# Side-chain swaps in a minibinder against a ribonuclease P protein

The binder covers a surface of hydrophobic strand and helix residues, bordered by lysines and arginines, on the ribonuclease P protein component from the Parcubacteria group.

Target sequence: MLSEIQKINKKKDFDEIFKKGKIFKGGFLILKIIKNNSGKSRFAFIVSQKVSKKAVIRNKIRRRLAQIIRLNLQNIKVGADIVLIALPGIEKENFLNIQKILNNLLAKAKIIF

Starting binder, 79 residues: DEEDEEFDIEEGEEYLDEVIDALPNMSKEELEKLAEKIAEKAEKRLKKRGIKNYLAIAVFVKGIAEILIKYYFGEEEEQ

Computed backbone of the complex, before any changes:
């Protein structure tokens, strides 16, 4: 799998985010964010089964969120570890609405300009 | 070294359903206790299934559950 997005998948990295991260919320999305020293941002996309019992649909949502992140990569000025949680309701939203909400959260967290 | 090993966060996602369902029906204190019980359930079930990093996934499940609780009760960390 080729990806421009670096992923969070180690216990120590999640522990740091859970301990020190800041929460930003908007509609169907919650972000927990800690700024890192690496200058490169890393992401975890959590889509609960309450969004859909179908793995195909959950993976479609992850791909849409990842695509929005890819569109922002050049605008990300501060390296951060970001846990992004999708809540029930996101499966009913179009791409542009999801993009608007996520971009607003990233701007609120001062990750993009 | 277990803390440096990668784990599959998707293995933990199923355990979040019970927390999400409980959010409107329980106090914050009850939900925090539920999150601990769900993490213990995840640990036991993942271990029984032979999932190598079952402890890391269980801790992850608890961490996500706590974020959900803070979100539901309006605890944003601002400024």
């Amino acid at each position: 799998m080729l990806s421009e997005i670096q992923k969070i998948n180690k216990k120590k990295d999640f522990d740091e985010i859970f301990k020190k991260g800041k929460i930003f919320k908007g509609g169907f999305l919650i972000l927990k964010i800690i700024k890192n020293n690496s200058g490169k941002s890393r992401f975890a996309f959590i889509v609960s089964q309450k969004v859909s019992k179908k793995a195909v649909i959950r993976n479609k949502i992850r791909r849409r969120l990842a695509q929005i992140i890819r569109l922002n990569l050049q605008n990300i000025k501060v390296g951060a570890d970001i846990v992004l949680i999708a809540l029930p309701g996101i499966e009913k939203e179009n791409f542009l609405n999801i993009q608007k909400i996520l971009n607003n959260l990233l701007a609120k967290a001062k990750i993009i300009f | 070294d277990e803390e440096d090993e990668e784990f599959d966060i998707e293995e933990g996602e199923e355990y979040l359903d019970e927390v999400i369902d409980a959010l409107p029906n329980m106090s914050k204190e009850e939900l925090e206790k539920l999150a601990e019980k769900i993490a213990e359930k995840a640990e036991k079930r993942l271990k029984k299934r032979g999932i190598k990093n079952y402890l890391a996934i269980a801790v992850f499940v608890k961490g996500i559950a706590e974020i959900l609780i803070k979100y539901y009760f309006g605890e944003e960390e601002e400024q």

Structures and the effects of swaps are computed predictions, not measurements. Each variant is made from the baseline, the best design so far, and compared with it. All swaps are in the binder.

## E to V at position 77

Binder E77, in the C-terminal loop, has no stable target contact. With valine here, the predicted association seems to hold, and the baseline stays. V77 rests against target I23 and K25, apparently for little benefit.

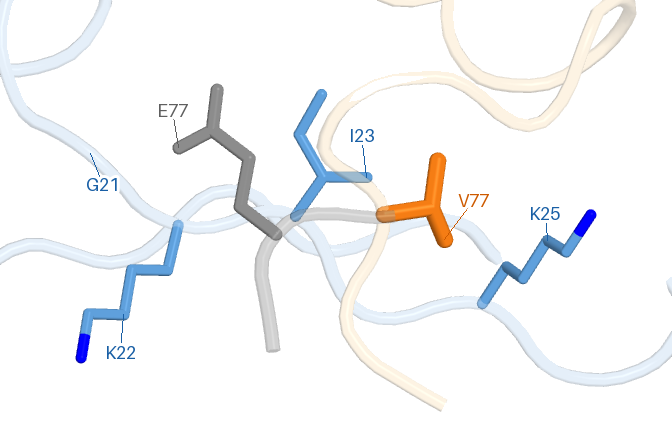
E to V at position 77, with the old side chain gray, the new one orange, and target K22, I23 and K25 blue. Each close-up shows one of several predicted models, with close polar atoms joined by dashes; only those that persist from model to model count as bonds in the text.

## F to V at position 7

Binder F7, in the N-terminal loop, touches target N9, K10, K11 and F14. After the swap, the binder is predicted to hold on more tightly, and this variant becomes the baseline. V7 keeps a backbone hydrogen bond with target N9 and still touches K11 and F14. Binder E6 and E13 gain salt bridges to target K10 and R58, respectively, and binder I9 reaches target I46. The smaller side chain may let its neighbors settle closer.

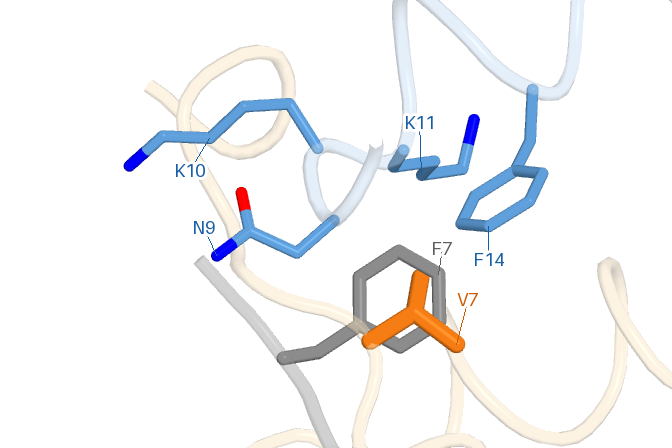
F to V at position 7, beside target N9, K10, K11 and F14.

## E to K at position 3, E to P at 5, I to R at 67

Binder E3 grazes target K11 and K12, binder E5 pairs with the target K11 backbone, and I67 in binder helix 3 contacts target F18, K32 and I85. Against the baseline, this variant loses heavily on predicted affinity. No reliable pose emerges, so contacts cannot explain the loss. Added positive charge near a basic surface and proline's missing backbone NH are both plausible causes.

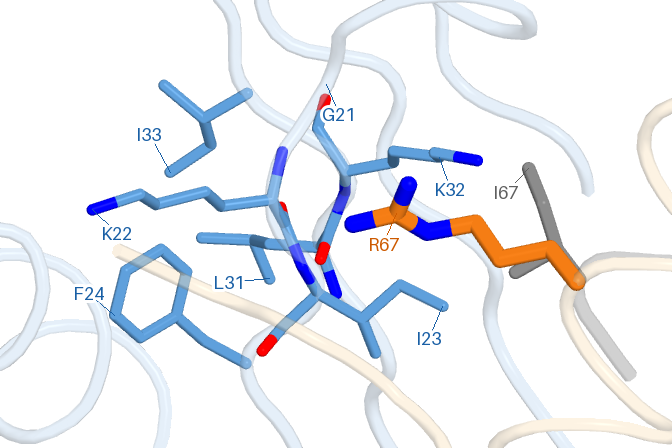
I to R at position 67, overlaid on the baseline pose near target I23 and K32.

## E to Y at position 3, E to N at 14

Binder E3 skims target K11 and K12, while E14 in binder helix 1 just reaches target Q49. All told, the variant is predicted to bind no differently and is set aside. Y3 remains peripheral, and N14 hydrogen-bonds to target Q49. Losses elsewhere, including binder E13's bridge to target R58, may offset that gain.

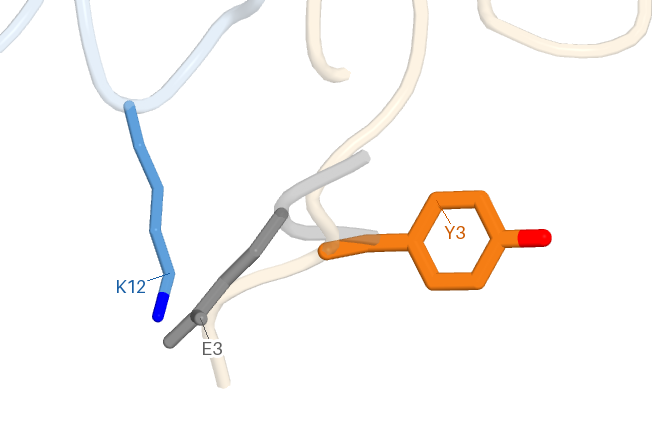
E to Y at position 3, near target K12.

## E to D at position 13, I to V at 67

E13, in binder helix 1, touches target V47, hydrogen-bonds to its backbone and bridges R58 and R62. Binder I67 meets target F18, K32 and I85. With these swaps, the modelled association deteriorates sharply. V67 keeps its partners and adds target I23, whereas D13 keeps both salt bridges but loses target V47. Aspartate, one carbon shorter, probably cannot reach that backbone, though the swaps are not separated.

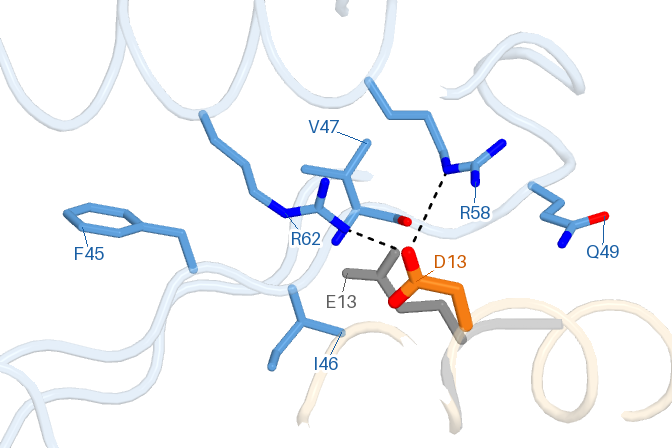
E to D at position 13, with target V47, R58 and R62.

## E to S at position 13

Binder E13 links target V47, R58 and R62. After this single swap, the binder is expected to hold on more loosely than the baseline. S13 only brushes target V47 and Q49, and a new bridge from binder E10 to target R58 does not compensate. The site appears to suit glutamate's combination of length and charge.

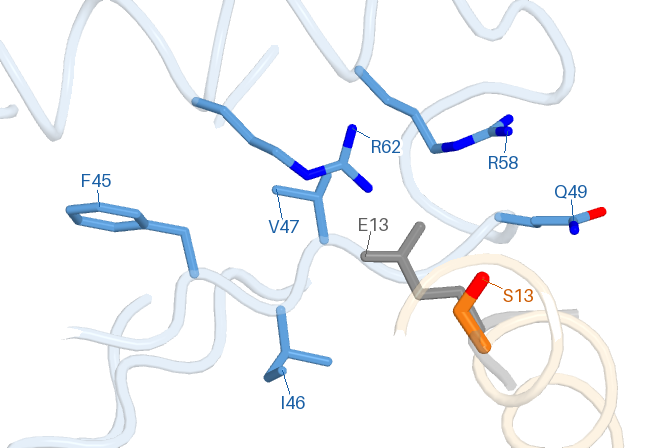
E to S at position 13, with target V47, Q49, R58 and R62.

## I to T at position 67, Y to T at 71

In binder helix 3, I67 contacts target F18, K32 and I85, while Y71 lies against target K25, I30 and L87 and hydrogen-bonds to K25 and G27. The variant wins on predicted affinity and becomes the baseline. T67 trades target F18 for I23, and T71 touches target I23, K25 and I30. Binder E76 and E77 now reach target I23 and F24, suggesting that the smaller pair makes room for the tail.

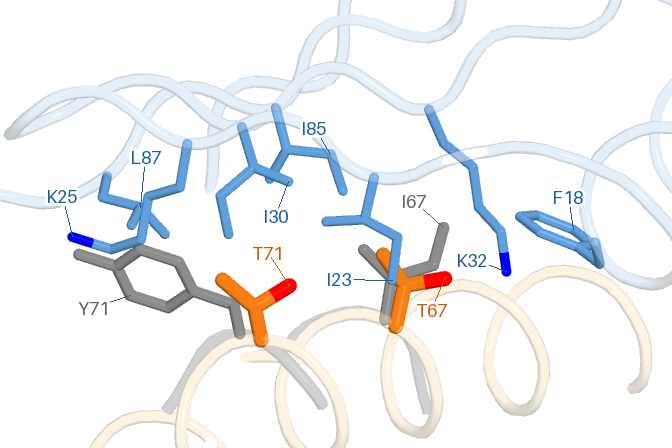
I to T at position 67 and Y to T at 71, with target I23, K25, I30 and I85.

## E to L at position 3, A to V at 56, K to R at 70

Binder E3 now pairs with the target K12 backbone. In binder helix 3, A56 touches target K11 and K70 touches target I23. Overall, the variant is predicted to bind more weakly. V56 adds target F14 and R70 retains target I23, but binder positions 3 and 5 lose their backbone bonds and D4 its salt bridge. Either L3 or the bulkier V56 may dislodge the N-terminal loop.

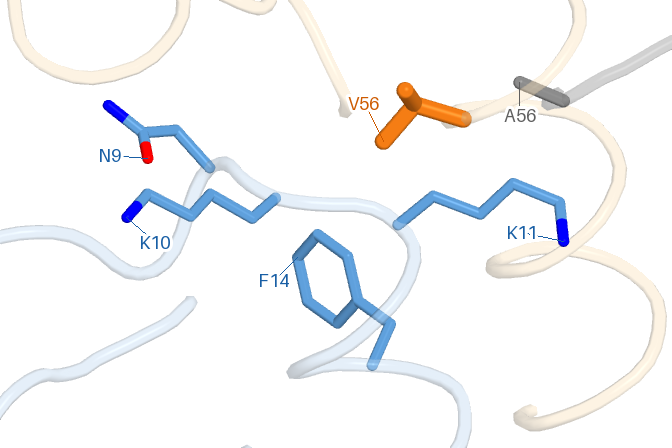
A to V at position 56, beside target K11 and F14.

## L to S at position 23, T to Y at 71

L23, in binder helix 1, has no lasting target contact, and binder T71 meets target I23, K25 and I30. With both swaps, the computed association seems to deteriorate. S23 stays off the interface and Y71 regains its hydrogen bonds, but binder E77 leaves target F24. Tyrosine may displace the tail, or serine may weaken the binder's own packing.

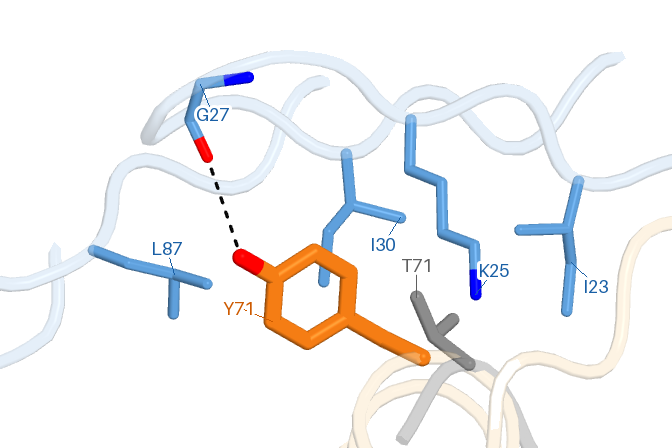
T to Y at position 71, with target K25, G27, I30 and L87.

## E to H at position 5, E to D at 13, T to I at 67

Binder E5 and E13 bond to the backbones of target K11 and V47, and binder T67 contacts target I23, K32 and I85. After these swaps, the predicted hold is far looser than the baseline's. H5 preserves its backbone bond, and I67 returns to target F18. D13 again keeps its salt bridges while losing target V47, which supports, without isolating, a need for length here.

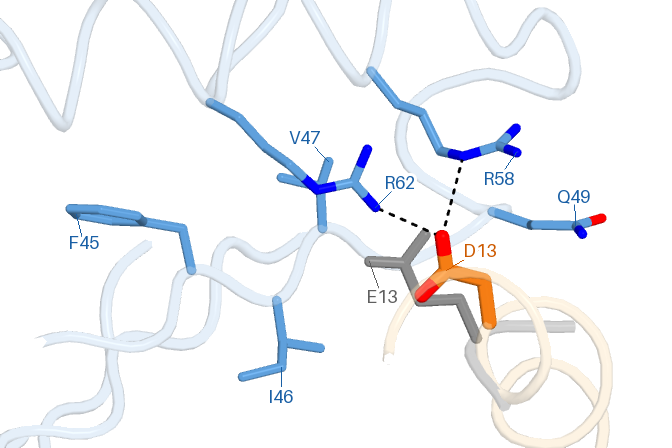
E to D at position 13, facing target V47, R58 and R62.

## E to S at position 6, I to Y at 9

Binder E6 touches target N9 and bridges K10, while I9 in binder helix 1 sits against target F14 and I46. Against the baseline, the variant loses on computed affinity. S6 has no stable partner, Y9 keeps only target F14, and binder positions 3 to 5 lose polar contacts. The missing charge or the larger ring could each unseat the loop.

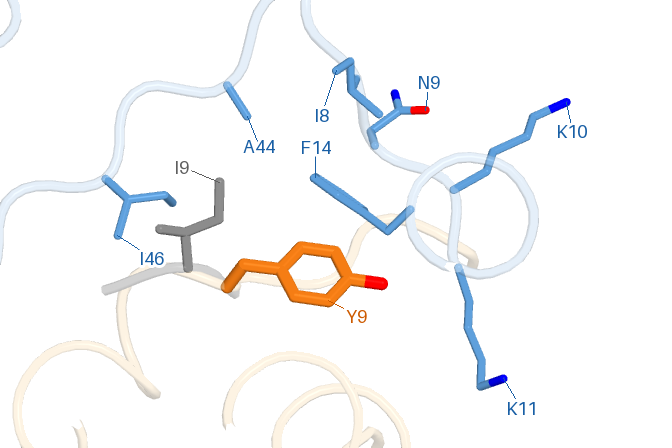
I to Y at position 9, near target F14 and I46.

## E to Q at position 3, D to Q at 17, T to V at 71

D17, in binder helix 1, bonds to the backbones of target Q49 and K50 and bridges K53. Binder E3 pairs with target K12, and binder T71 touches target I23, K25 and I30. All told, predicted binding is about the same, and the baseline stays. Q3 disengages, Q17 only rests on target K50, and V71 keeps target K25 and I30. Binder L16 gains target S48, but the contacts do not readily explain this tolerance.

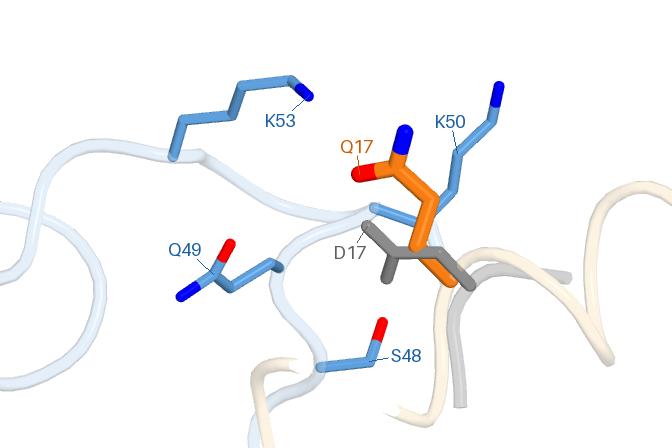
D to Q at position 17, with target S48, Q49, K50 and K53.

## G to L at position 63

G63, in binder helix 3, lightly touches target F18. With leucine here, the predicted association seems to deteriorate. L63 contacts target F14 and F18, but binder F60, T67 and T71 lose target F18, K32 and I23, respectively. The added bulk probably props the helix away from the surface.

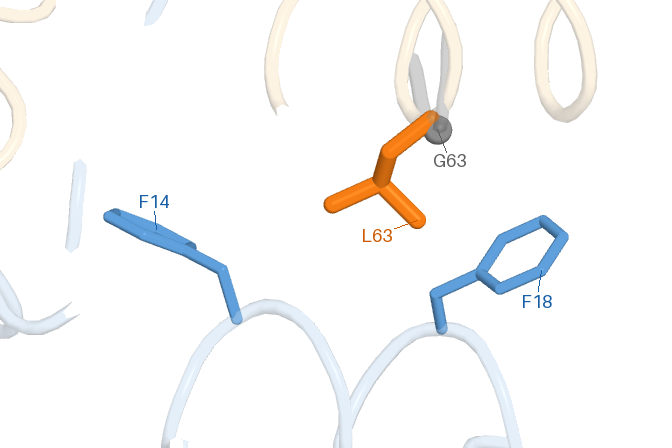
G to L at position 63, beside target F14 and F18.

## L to Y at position 68

L68, in binder helix 3, grazes target I30, I85 and L87. After the swap, the binder is predicted to hold on about as tightly as the baseline, which is retained. Y68 settles against target I85 and L87, but losses elsewhere, including binder D17's hydrogen bond to target Q49, may cancel the benefit.

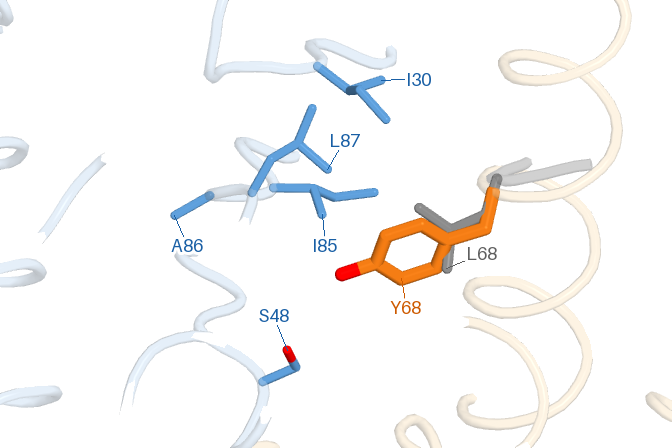
L to Y at position 68, with target I30, I85 and L87.

## I to W at position 64

I64, in binder helix 3, fits against target F18 and I85. Against the baseline, the variant loses heavily on predicted affinity. W64 keeps target I85 but leaves F18 for K32 and V83, and binder helix 1 loses contacts with target K50, K53 and P88. Despite new hydrogen bonds elsewhere, the large ring seems to force a poorer fit.

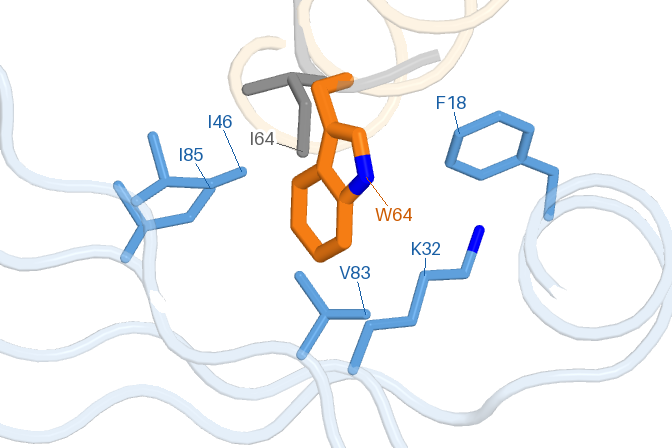
I to W at position 64, among target F18, K32, V83 and I85.

## V to S at position 59, E to V at 77, E to Q at 78

V59, in binder helix 3, touches target K11. In the binder's tail, E78 is free, while E77 contacts target K22 and F24 and pairs with the I23 backbone. Altogether, the variant is predicted to bind more strongly and becomes the baseline. S59 only skims target K11 and D15, Q78 takes over E77's contacts, and V77 rests on target I23. The tail's one-residue shift may explain the gain, although V77 alone made no clear difference in the starting design.

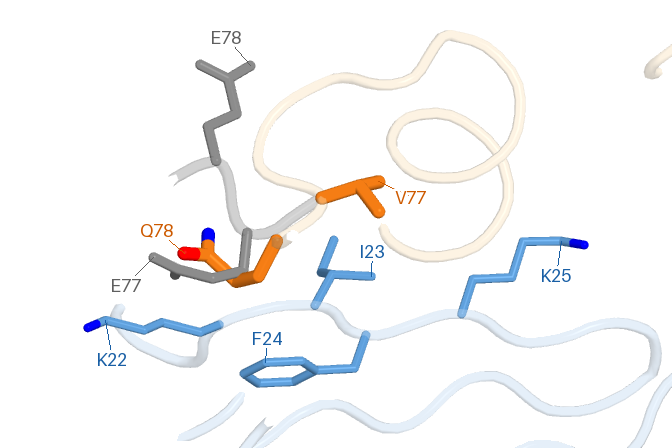
E to V at position 77 and E to Q at 78, along target K22, I23 and F24.

## L to A at position 23, T to Y at 71, Q to E at 78

Binder L23 is off the interface, T71 meets target I23, K25 and I30, and binder Q78 lies along target K22 to F24. With these swaps, the modelled association deteriorates greatly. A23 stays unengaged and Y71 recovers its hydrogen bonds, but binder V77 and E78 lose their hold. Tyrosine again coincides with lost tail contacts, though the other swaps could be responsible.

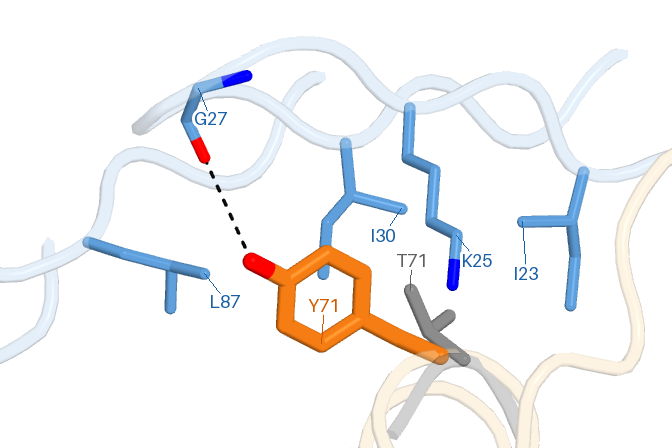
T to Y at position 71, near target I23, K25, G27 and L87.

## L to R at position 16, F to M at 60

L16, in binder helix 1, brushes target I46, and F60 in binder helix 3 covers target F14, F18 and I46. After both swaps, the binder is expected to hold on far more loosely. R16 adds no contact, M60 loses target I46, and binder I64 slips from target I85 to I46. Losing the aromatic ring and placing a charge beside this hydrophobic patch may both contribute.

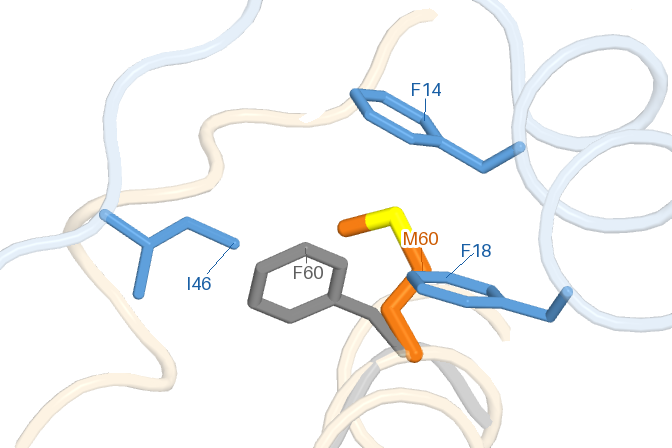
F to M at position 60, with target F14, F18 and I46.

## D to L at position 21, E to V at 76

D21, in binder helix 1, bridges target K50, and E76 in the binder's tail grazes target I23. The variant ties on predicted affinity and is not carried forward. L21 touches target K50 without a salt bridge, V76 meets target I23, and the tail's backbone pairing moves to V77. The new packing may balance the lost bridge.

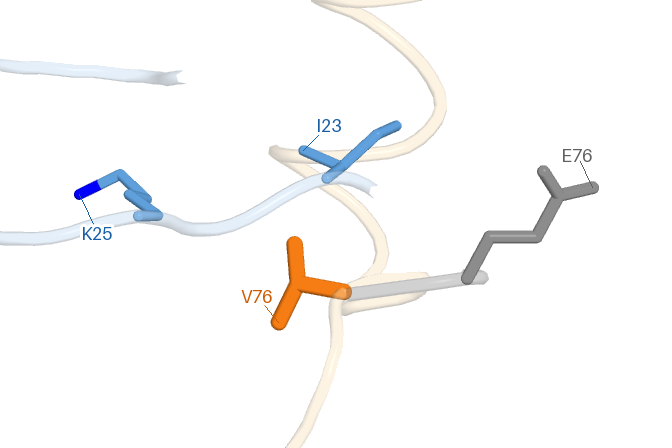
E to V at position 76, near target I23 and K25.

## What the target wants from a binder

The best design carries F to V at position 7, V to S at 59, I to T at 67, Y to T at 71, E to V at 77 and E to Q at 78. Its interface is modelled with confidence, and its predicted binding is far stronger than the starting design's.

Final sequence: DEEDEEVDIEEGEEYLDEVIDALPNMSKEELEKLAEKIAEKAEKRLKKRGIKNYLAIASFVKGIAETLIKTYFGEEVQQ

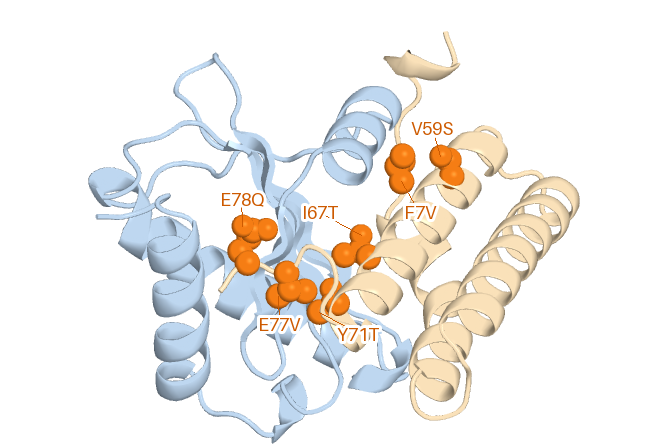
The final complex, with the target pale blue, the binder pale orange and the changed side chains as orange spheres.

The predictions favor a hydrophobic center, with binder I9, F60 and I64 covering target F14, F18, I46 and I85. Around it, acidic binder residues at 4, 6, 10, 13, 17 and 21 meet target lysines and arginines. Glutamate at 13 appears especially useful because it reaches both the target V47 backbone and two arginines, whereas 17 and 21 accept neutral residues in the combinations tried.

They also favor compact binder side chains, namely valine at 7, glycine at 63 and threonines together at 67 and 71, with both terminal loops paired to the target backbone. They disfavor shortening binder E13, adding bulk at 63 or 64 and, on evidence from combined swaps only, placing arginine at 16 or 67 or restoring tyrosine at 71. A new contact seems to offer little when it displaces those around it.